Tuning a minibinder against a Bradyrhizobium DUF4440 protein

The target, a DUF4440 domain-containing protein from Bradyrhizobium: MTQLPLANTGTVRFFRAWLDTFSGYVREVDYASARPLFHPDVLAFGTHNDVIPGLDQWVTTQWDNVWPKTTDFRFVLDQISVLASADGTMATVIAPWTSTGYHLDGSAFPRPGRATMIFSRNGNGWLCVHSHMSLNRGVPQASHADRPVKAW

The starting design, a 64-residue minibinder: VDDDDDADIEDLISMLRAVAANGDKSGAVIANLRILIRALRREGGDDDVDFAEALLERLIDSNR

Co-folded model of the target and the binder:
Amino acid sequence: MTQLPLANTGTVRFFRAWLDTFSGYVREVDYASARPLFHPDVLAFGTHNDVIPGLDQWVTTQWDNVWPKTTDFRFVLDQISVLASADGTMATVIAPWTSTGYHLDGSAFPRPGRATMIFSRNGNGWLCVHSHMSLNRGVPQASHADRPVKAW
Amino acid sequence: VDDDDDADIEDLISMLRAVAANGDKSGAVIANLRILIRALRREGGDDDVDFAEALLERLIDSNR
Repeated sequence: MTQLPLANTGTVRFFRAWLDTFSGYVREVDYASARPLFHPDVLAFGTHNDVIPGLDQWVTTQWDNVWPKTTDFRFVLDQISVLASADGTMATVIAPWTSTGYHLDGSAFPRPGRATMIFSRNGNGWLCVHSHMSLNRGVPQASHADRPVKAW
Repeated sequence: VDDDDDADIEDLISMLRAVAANGDKSGAVIANLRILIRALRREGGDDDVDFAEALLERLIDSNR
């Protein structure tokens, strides 16, 4: 029976820092800083849509419906798992996360979920090529905060 | 003394050197260097953080 292809600890520390950095951009609604983390042709789906091809479309159909409308997005960094290909050119990050949603009346509710993110490595470093974000079962889909976006 | 932490710092420095040696001024390079600096700060490698930050500042300044 083959063991899981777990990434080495240095790679896991890199992706903890990646997730910590990315979650900060989500909390600040900072699209401009977040965009270079992703391949322009990234394949994504999340809490609002079917599979979305491309970063620009993912921003307009998913980020716009989540980032300014929620607060306190954070990965649970001590509970992540990182798998790596044998040649070290691909990695999969599996991470639970938490956030805060808002009902129409402004009352807050817990909005936890989990992510599967796939990365490709080249000479420029790691770039996210797939993101799957989903809510935990029973968490309300809609959220109604209204925070400004840093688009550039 | 904890050899695992030293090996992780060396892995992070190796990743940083590989990204920096590319010479590319793209947003992906800058983003990866910022993440590597953050990872190095979490590990407590002060001299390596100072080097990585100086390199990043040079790349940002030349990317006008």

The site centers on a target helix carrying Arg13, Phe14, Ala17, Trp18, Asp20 and Thr21. Nearby lie Pro36 and Leu37, on another helix, and a loop from Gly123 to Gly125 that leads into a strand at Trp126. The binder meets this surface with two helices.

All structures and binding changes here are computed by a model, not measured. Each variant is built on the running best, initially the starting design, and its substitutions are kept only if predicted binding improves.

1. Think of Glu43Gln as a neutral edit for predicted binding. Glu43, on the binder's second helix, packs against the target's Arg13 and forms a salt bridge with it. Glutamine keeps the packing and makes a hydrogen bond instead, which suggests that the negative charge is dispensable here.

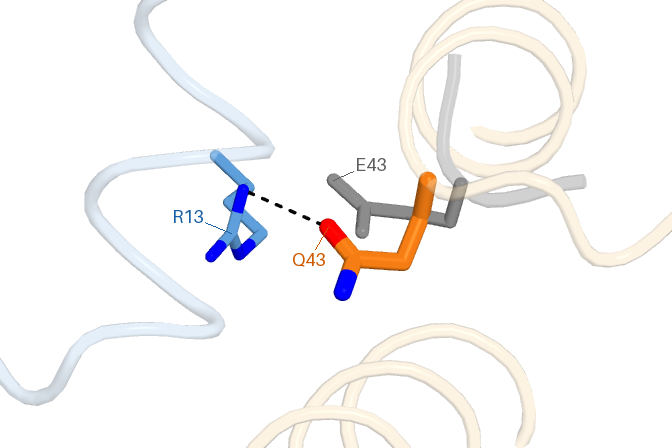
Glu43Gln beside the target's Arg13, with the old side chain in gray, the new one in orange and target residues in blue. Each close-up shows one of several predicted models, with close polar atoms joined by dashes; the text goes by what most predictions agree on, which may be fewer bonds.

2. For Ile35Leu, the computed verdict is weaker binding. Ile35, on the second helix, sits against the target's Phe14, Ala17, Trp18 and Thr21. Leucine loses Ala17, while the binder's Met15 loses its packing and Arg38 its salt bridge to the target's Asp20. The two side chains are the same size, so moving the branch farther from the backbone probably spoils the fit.

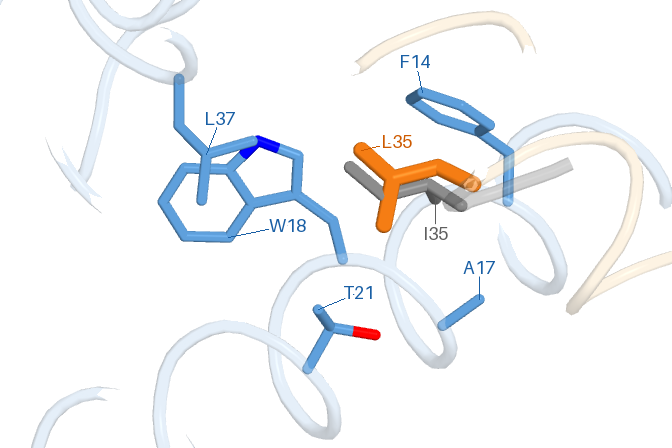
Ile35Leu with the target's Phe14, Ala17, Trp18, Thr21 and Leu37.

3. Introduced into the binder, Ala31Trp severely compromises predicted affinity. The small second-helix alanine rests on the target's Pro36, and tryptophan adds Ser33. Far away, however, the binder's Asp5 lets go of the target's Arg13, and Asp8 of Gly10. The bulky ring may be levering the binder out of position.

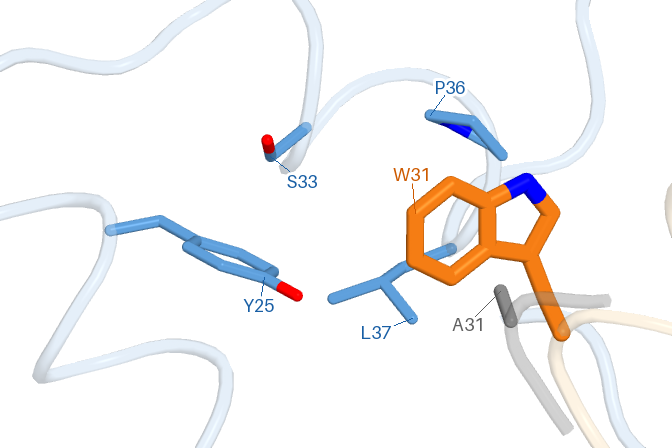
Ala31Trp with the target's Tyr25, Ser33, Pro36 and Leu37.

4. With Leu12Phe, the binder is predicted to be looser than the running best. This first-helix position packs on the target's Phe14, and the new ring reaches Trp126 too. A turn away, the binder's Asp8 loses its hold on the target's Thr9 and its packing on Arg13, so making room for the ring seems to cost more than it brings.

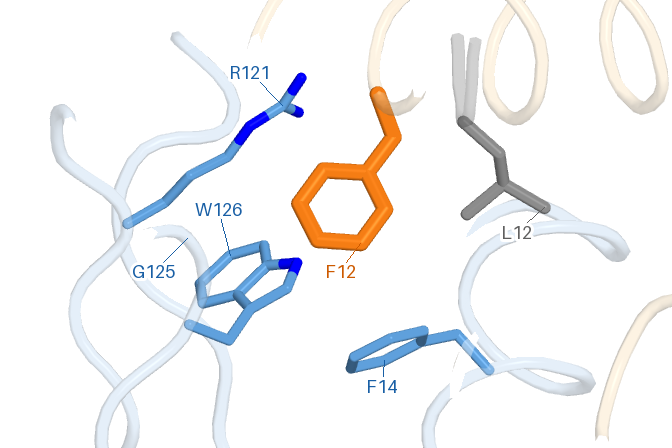
Leu12Phe with the target's Phe14, Arg121, Gly125 and Trp126, the old binder laid onto the new pose.

5. Val19Asn is a downgrade in modelled binding. Valine, on the first helix, packs against the target's Asn124, whereas asparagine turns to Gly123 and hydrogen bonds to its backbone. The binder's Asp8 also swaps partners, from the target's Thr9 and Gly10 to Asn8 and Thr11. A polar group that must shed water may be a poor replacement for simple nonpolar packing.

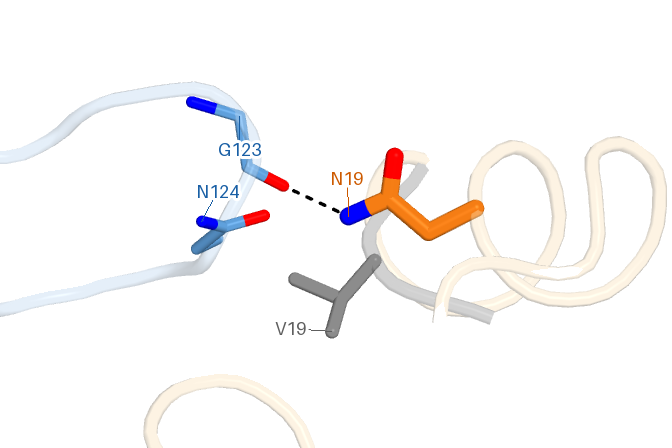
Val19Asn beside the target's Gly123 and Asn124.

6. The verdict on Ser26Lys/Arg42Met is a drop in predicted binding. Position 26, in the binder's connecting loop, only grazes the target's Asn124 either way. Arg42, on the second helix, skims the target's Asp20 and Leu77, while methionine settles on Ala17. The binder's Asp8, Leu12 and Met15 all lose packing, but the contacts don't reveal which substitution is responsible.

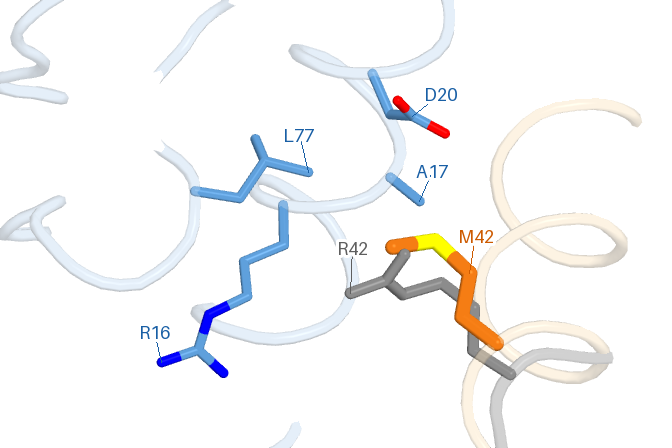
Arg42Met with the target's Arg16, Ala17, Asp20 and Leu77.

7. Asn32Phe gives a predicted affinity that is greatly reduced. From the second helix, Asn32 hydrogen bonds to the target backbone at Asn124 and Trp126 and packs on Gly125 and Trp126. Phenylalanine lies against Phe14, Asn124 and Gly125 but can make neither bond, and first-helix contacts rearrange. This stretch of exposed backbone appears to need a polar partner.

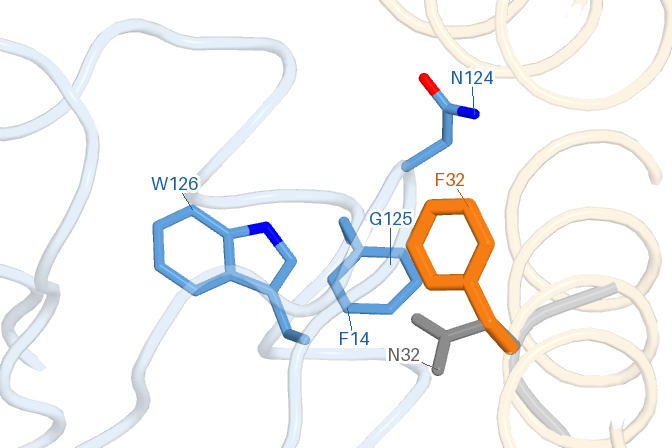
Asn32Phe with the target's Phe14, Asn124, Gly125 and Trp126.

8. With Glu43Met, the binder is expected to be tighter than the running best. The salt bridge to the target's Arg13 goes, but the packing stays. Arginine has a long hydrocarbon stem, and methionine may suit that stem better than glutamate or glutamine does, while the binder's Asp5 and Asp8 still answer the charge. This variant becomes the running best.

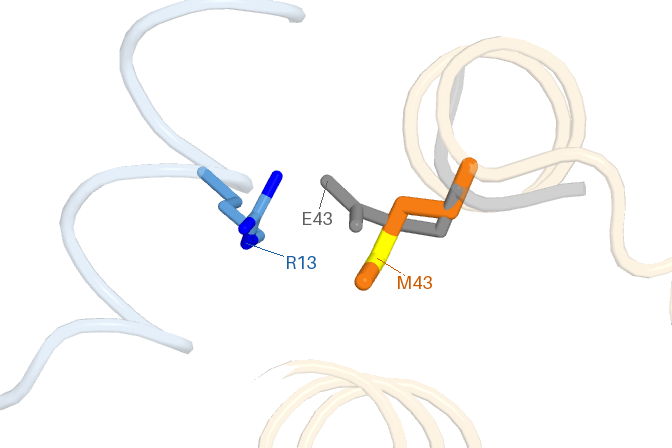
Glu43Met beside the target's Arg13.

9. Think of Leu36Pro as a major downgrade to predicted binding. The binder's Leu36 packs on the target's Phe14, which proline hardly reaches, and the binder's Asp5 and Asp8 lose contacts with Arg13 and Thr9. Proline also lacks the backbone NH needed in mid-helix, so it probably distorts the second helix as well as uncovering the ring.

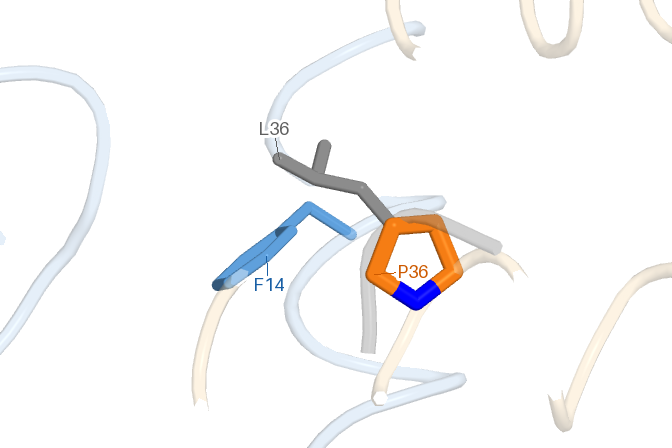
Leu36Pro beside the target's Phe14.

10. For Asp5Glu/Ile35Arg, the computed verdict is far weaker binding. Before the change, the binder's Asp5 pairs with the target's Arg13 and Ile35 fills the patch around Phe14 and Trp18. Afterwards, the model cannot place the binder reliably, so there are no new contacts to read. A long, charged arginine in a largely nonpolar patch is the likelier culprit, though the two substitutions aren't separated.

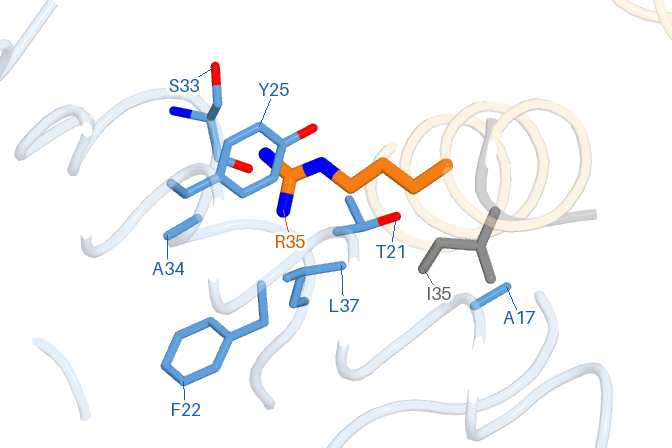
Ile35Arg near the target's Ala17, Thr21, Phe22, Tyr25 and Leu37, the variant laid onto the earlier design's pose.

11. Introduced together, Gly27Pro/Ile35Val improve predicted affinity. At the start of the second helix, where proline is easily accommodated, Pro27 packs on the target's Pro36, which glycine only brushed. Val35 keeps isoleucine's partners and its branch next to the backbone, and the binder's Arg38 gains packing on the target's Asp20. Either substitution could be behind the gain, and both join Met43 in the running best.

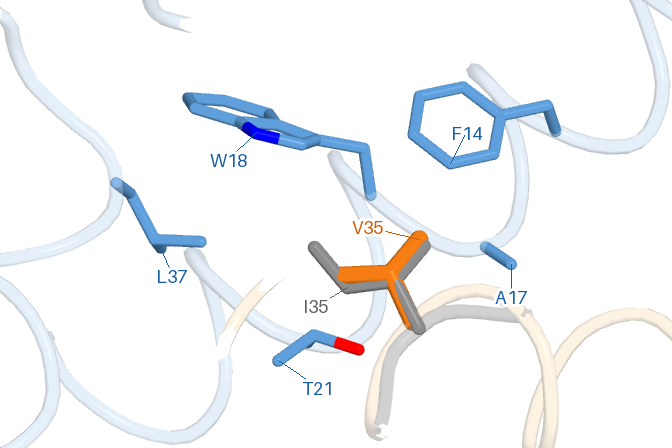
Ile35Val with the target's Phe14, Ala17, Trp18, Thr21 and Leu37.

12. With Asp5Ala/Met15Leu, the binder is predicted to be much looser than the running best. Both positions are on the first helix, where Asp5 pairs with the target's Arg13 and Met15 packs on Phe14. Neither replacement keeps a consistent contact with the target, and this variant alone can't say which loss matters more.

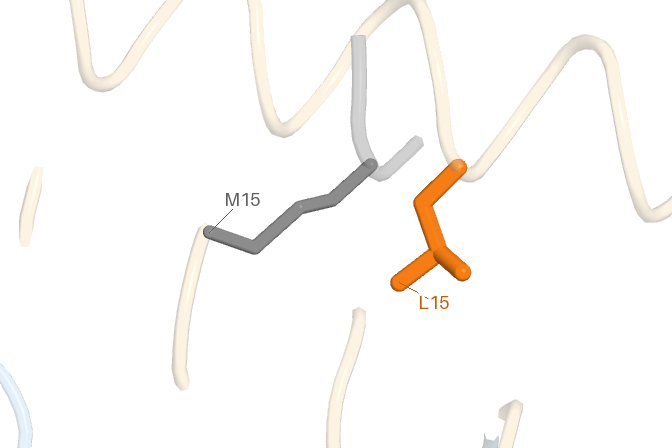
Met15Leu, with the old binder laid onto the new pose and no target residue close enough to draw.

13. Asp5Ala alone is a neutral edit for modelled binding. Alanine gives up the salt bridge and scarcely reaches the target's Arg13. An ion pair near the binder's tip may be worth little when Asp8 engages the same arginine. That points to Met15Leu, alone or in combination, as the trouble in the previous variant.

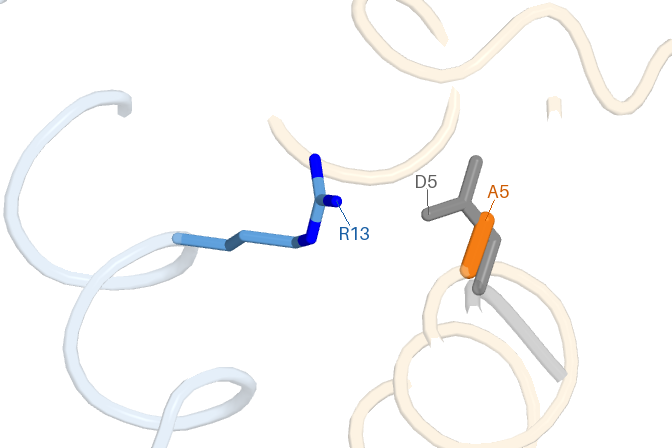
Asp5Ala beside the target's Arg13.

14. The verdict on Asp5Ala/Val29Asp is little change in predicted binding. Ala5 again leaves the target's Arg13, and Asp29, on the second helix, drops valine's packing on Asn124. The binder's Asn32 loses its bond to Asn124 and its packing on Trp126, but the binder's Ala18 gains packing and a backbone hydrogen bond with Asn124. That new contact may offset the losses.

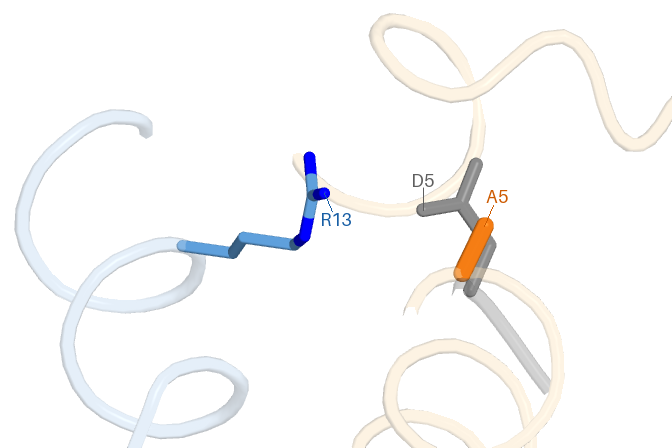
The Asp5Ala substitution of this pair, with the target's Arg13.

15. Val29Ile/Asn32Glu gives a predicted affinity that is compromised. Ile29 has no stable target contact, where valine had Asn124. Glu32 packs on the target's Phe14, Gly125 and Trp126 and keeps the bond to the Trp126 backbone, but not to Asn124, which the binder's Ala18 picks up. Since position 29 has already tolerated a change, suspicion falls on glutamate's extra length and charge, though it isn't tested alone.

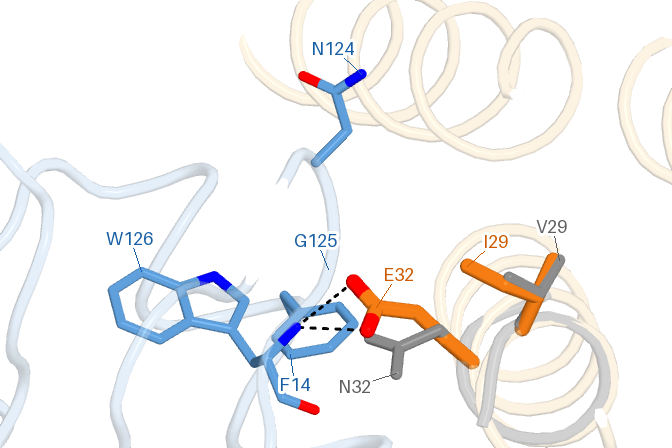
Asn32Glu and Val29Ile with the target's Phe14, Asn124, Gly125 and Trp126.

16. With Ala31Leu, the binder is expected to be on par with the running best. Leucine keeps the target's Pro36 and adds Leu37, while the binder's Asn32 loses its bond to the Asn124 backbone. Gain and loss may cancel. There seems to be room here for a medium, flexible side chain, though not for tryptophan's rigid ring.

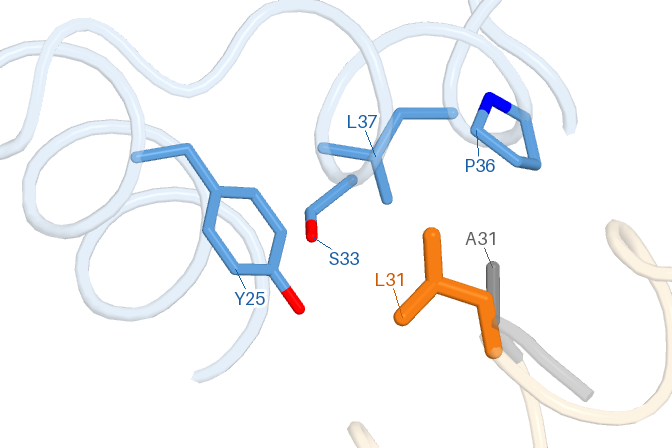
Ala31Leu with the target's Tyr25, Ser33, Pro36 and Leu37.

17. Think of Val35Ala/Arg38Met as a steep downgrade to predicted binding. Alanine loses the target's Phe14, Ala17 and Trp18, keeping only Thr21, to which its backbone now hydrogen bonds. A turn along the helix, Met38 also packs only on Thr21, giving up Ala17 and arginine's polar links to Asp20 and Thr21. The whole binder shifts, plausibly because the center of the interface is underfilled, but both substitutions may contribute.

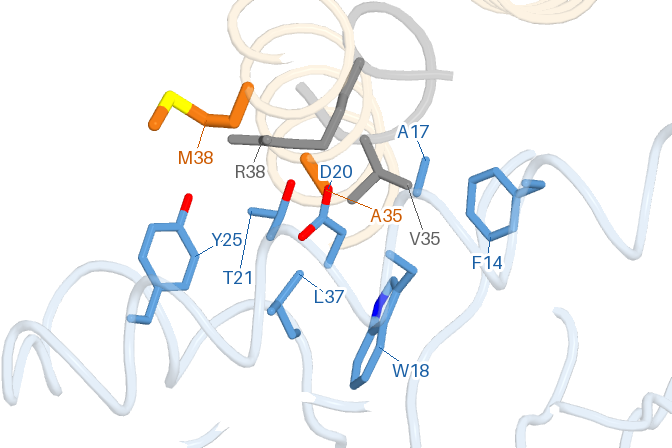
Val35Ala and Arg38Met with the target's Phe14, Ala17, Trp18, Asp20, Thr21 and Tyr25.

18. For Ala28Ser/Arg38Gln, the computed verdict is neutral. Position 28, early in the second helix, stays in only glancing contact with the target's Pro36 and Leu127. Gln38 gives up the salt bridge to the target's Asp20 and the hydrogen bond to Thr21, and just skims Ala17 and Thr21. Arginine's links look expendable, which makes Val35Ala the stronger suspect in the previous variant.

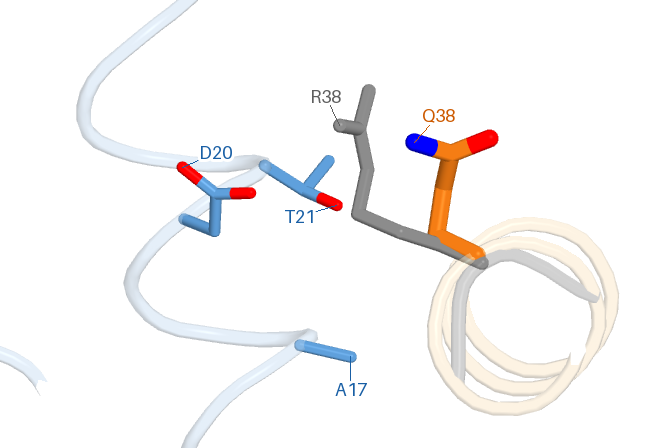
Arg38Gln with the target's Ala17, Asp20 and Thr21.

19. Introduced alone, Met15Leu lowers predicted affinity. Methionine packs on the target's Phe14, but leucine lies against Asn124 instead. The binder's Leu12 also loses Phe14, and its Asn22 and Val29 lose Asn124. Methionine's longer, unbranched chain probably reaches the ring in a way leucine cannot. The drop is smaller than with Asp5Ala alongside, so that salt bridge may matter more once this packing is gone.

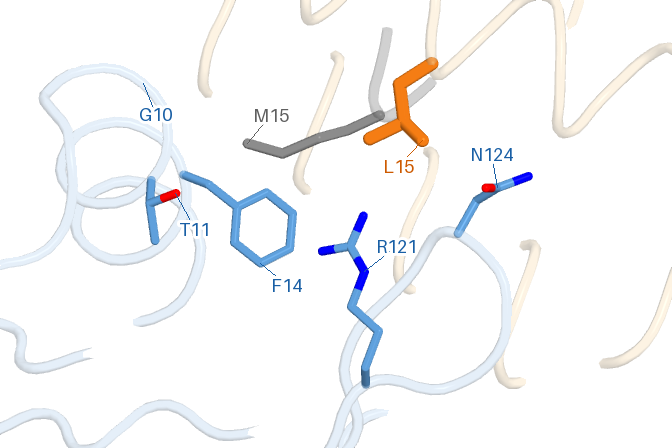
Met15Leu with the target's Gly10, Thr11, Phe14, Arg121 and Asn124.

The best design overall carries Gly27Pro/Ile35Val/Glu43Met. It is predicted to bind better than the start, with a confidently modelled interface.

Its sequence: VDDDDDADIEDLISMLRAVAANGDKSPAVIANLRVLIRALRRMGGDDDVDFAEALLERLIDSNR

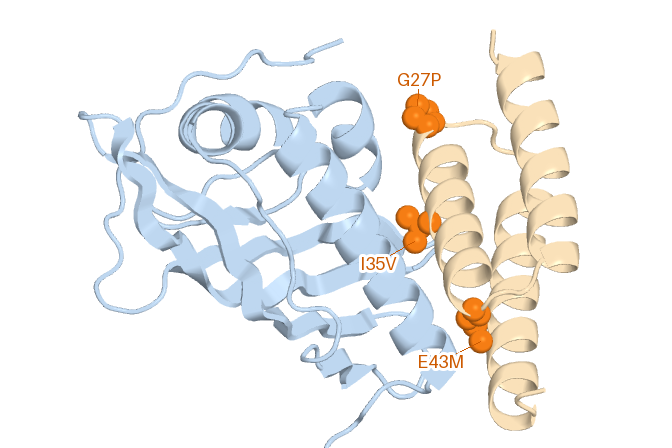
The whole final complex, with the target in pale blue, the binder in pale orange and the side chains that differ from the start as orange spheres.

So what does this target want? The predictions favor a closely fitted nonpolar cover for its Phe14, supplied by the binder's Leu12, Met15, Val35 and Leu36. Position 35, which also meets the target's Ala17, Trp18 and Thr21, does best with a side chain branched next to the backbone, valine or isoleucine. Against the target's loop, they favor the binder's Asn32, a short, neutral hydrogen-bonding partner for the backbone, and nonpolar Val19. Beside the target's Pro36, alanine or leucine suits binder position 31, and Pro27 is favored at least in combination with Val35.

Salt bridges appear to count for less. Those from binder positions 5 and 38 can each go with little predicted cost, and methionine beats glutamate at 43. The binder's Asp8 is never substituted, but its contacts with the target's Thr9, Gly10 and Arg13 slip in many of the weaker variants, so it seems worth keeping.

The predictions argue against large rings at binder positions 12, 31 and 32, leucine at 15 or 35, asparagine at 19 and proline in the middle of the second helix. Less certainly, because they come from paired substitutions, they also disfavor a charged residue at 32 or 35 and a very small one at 35.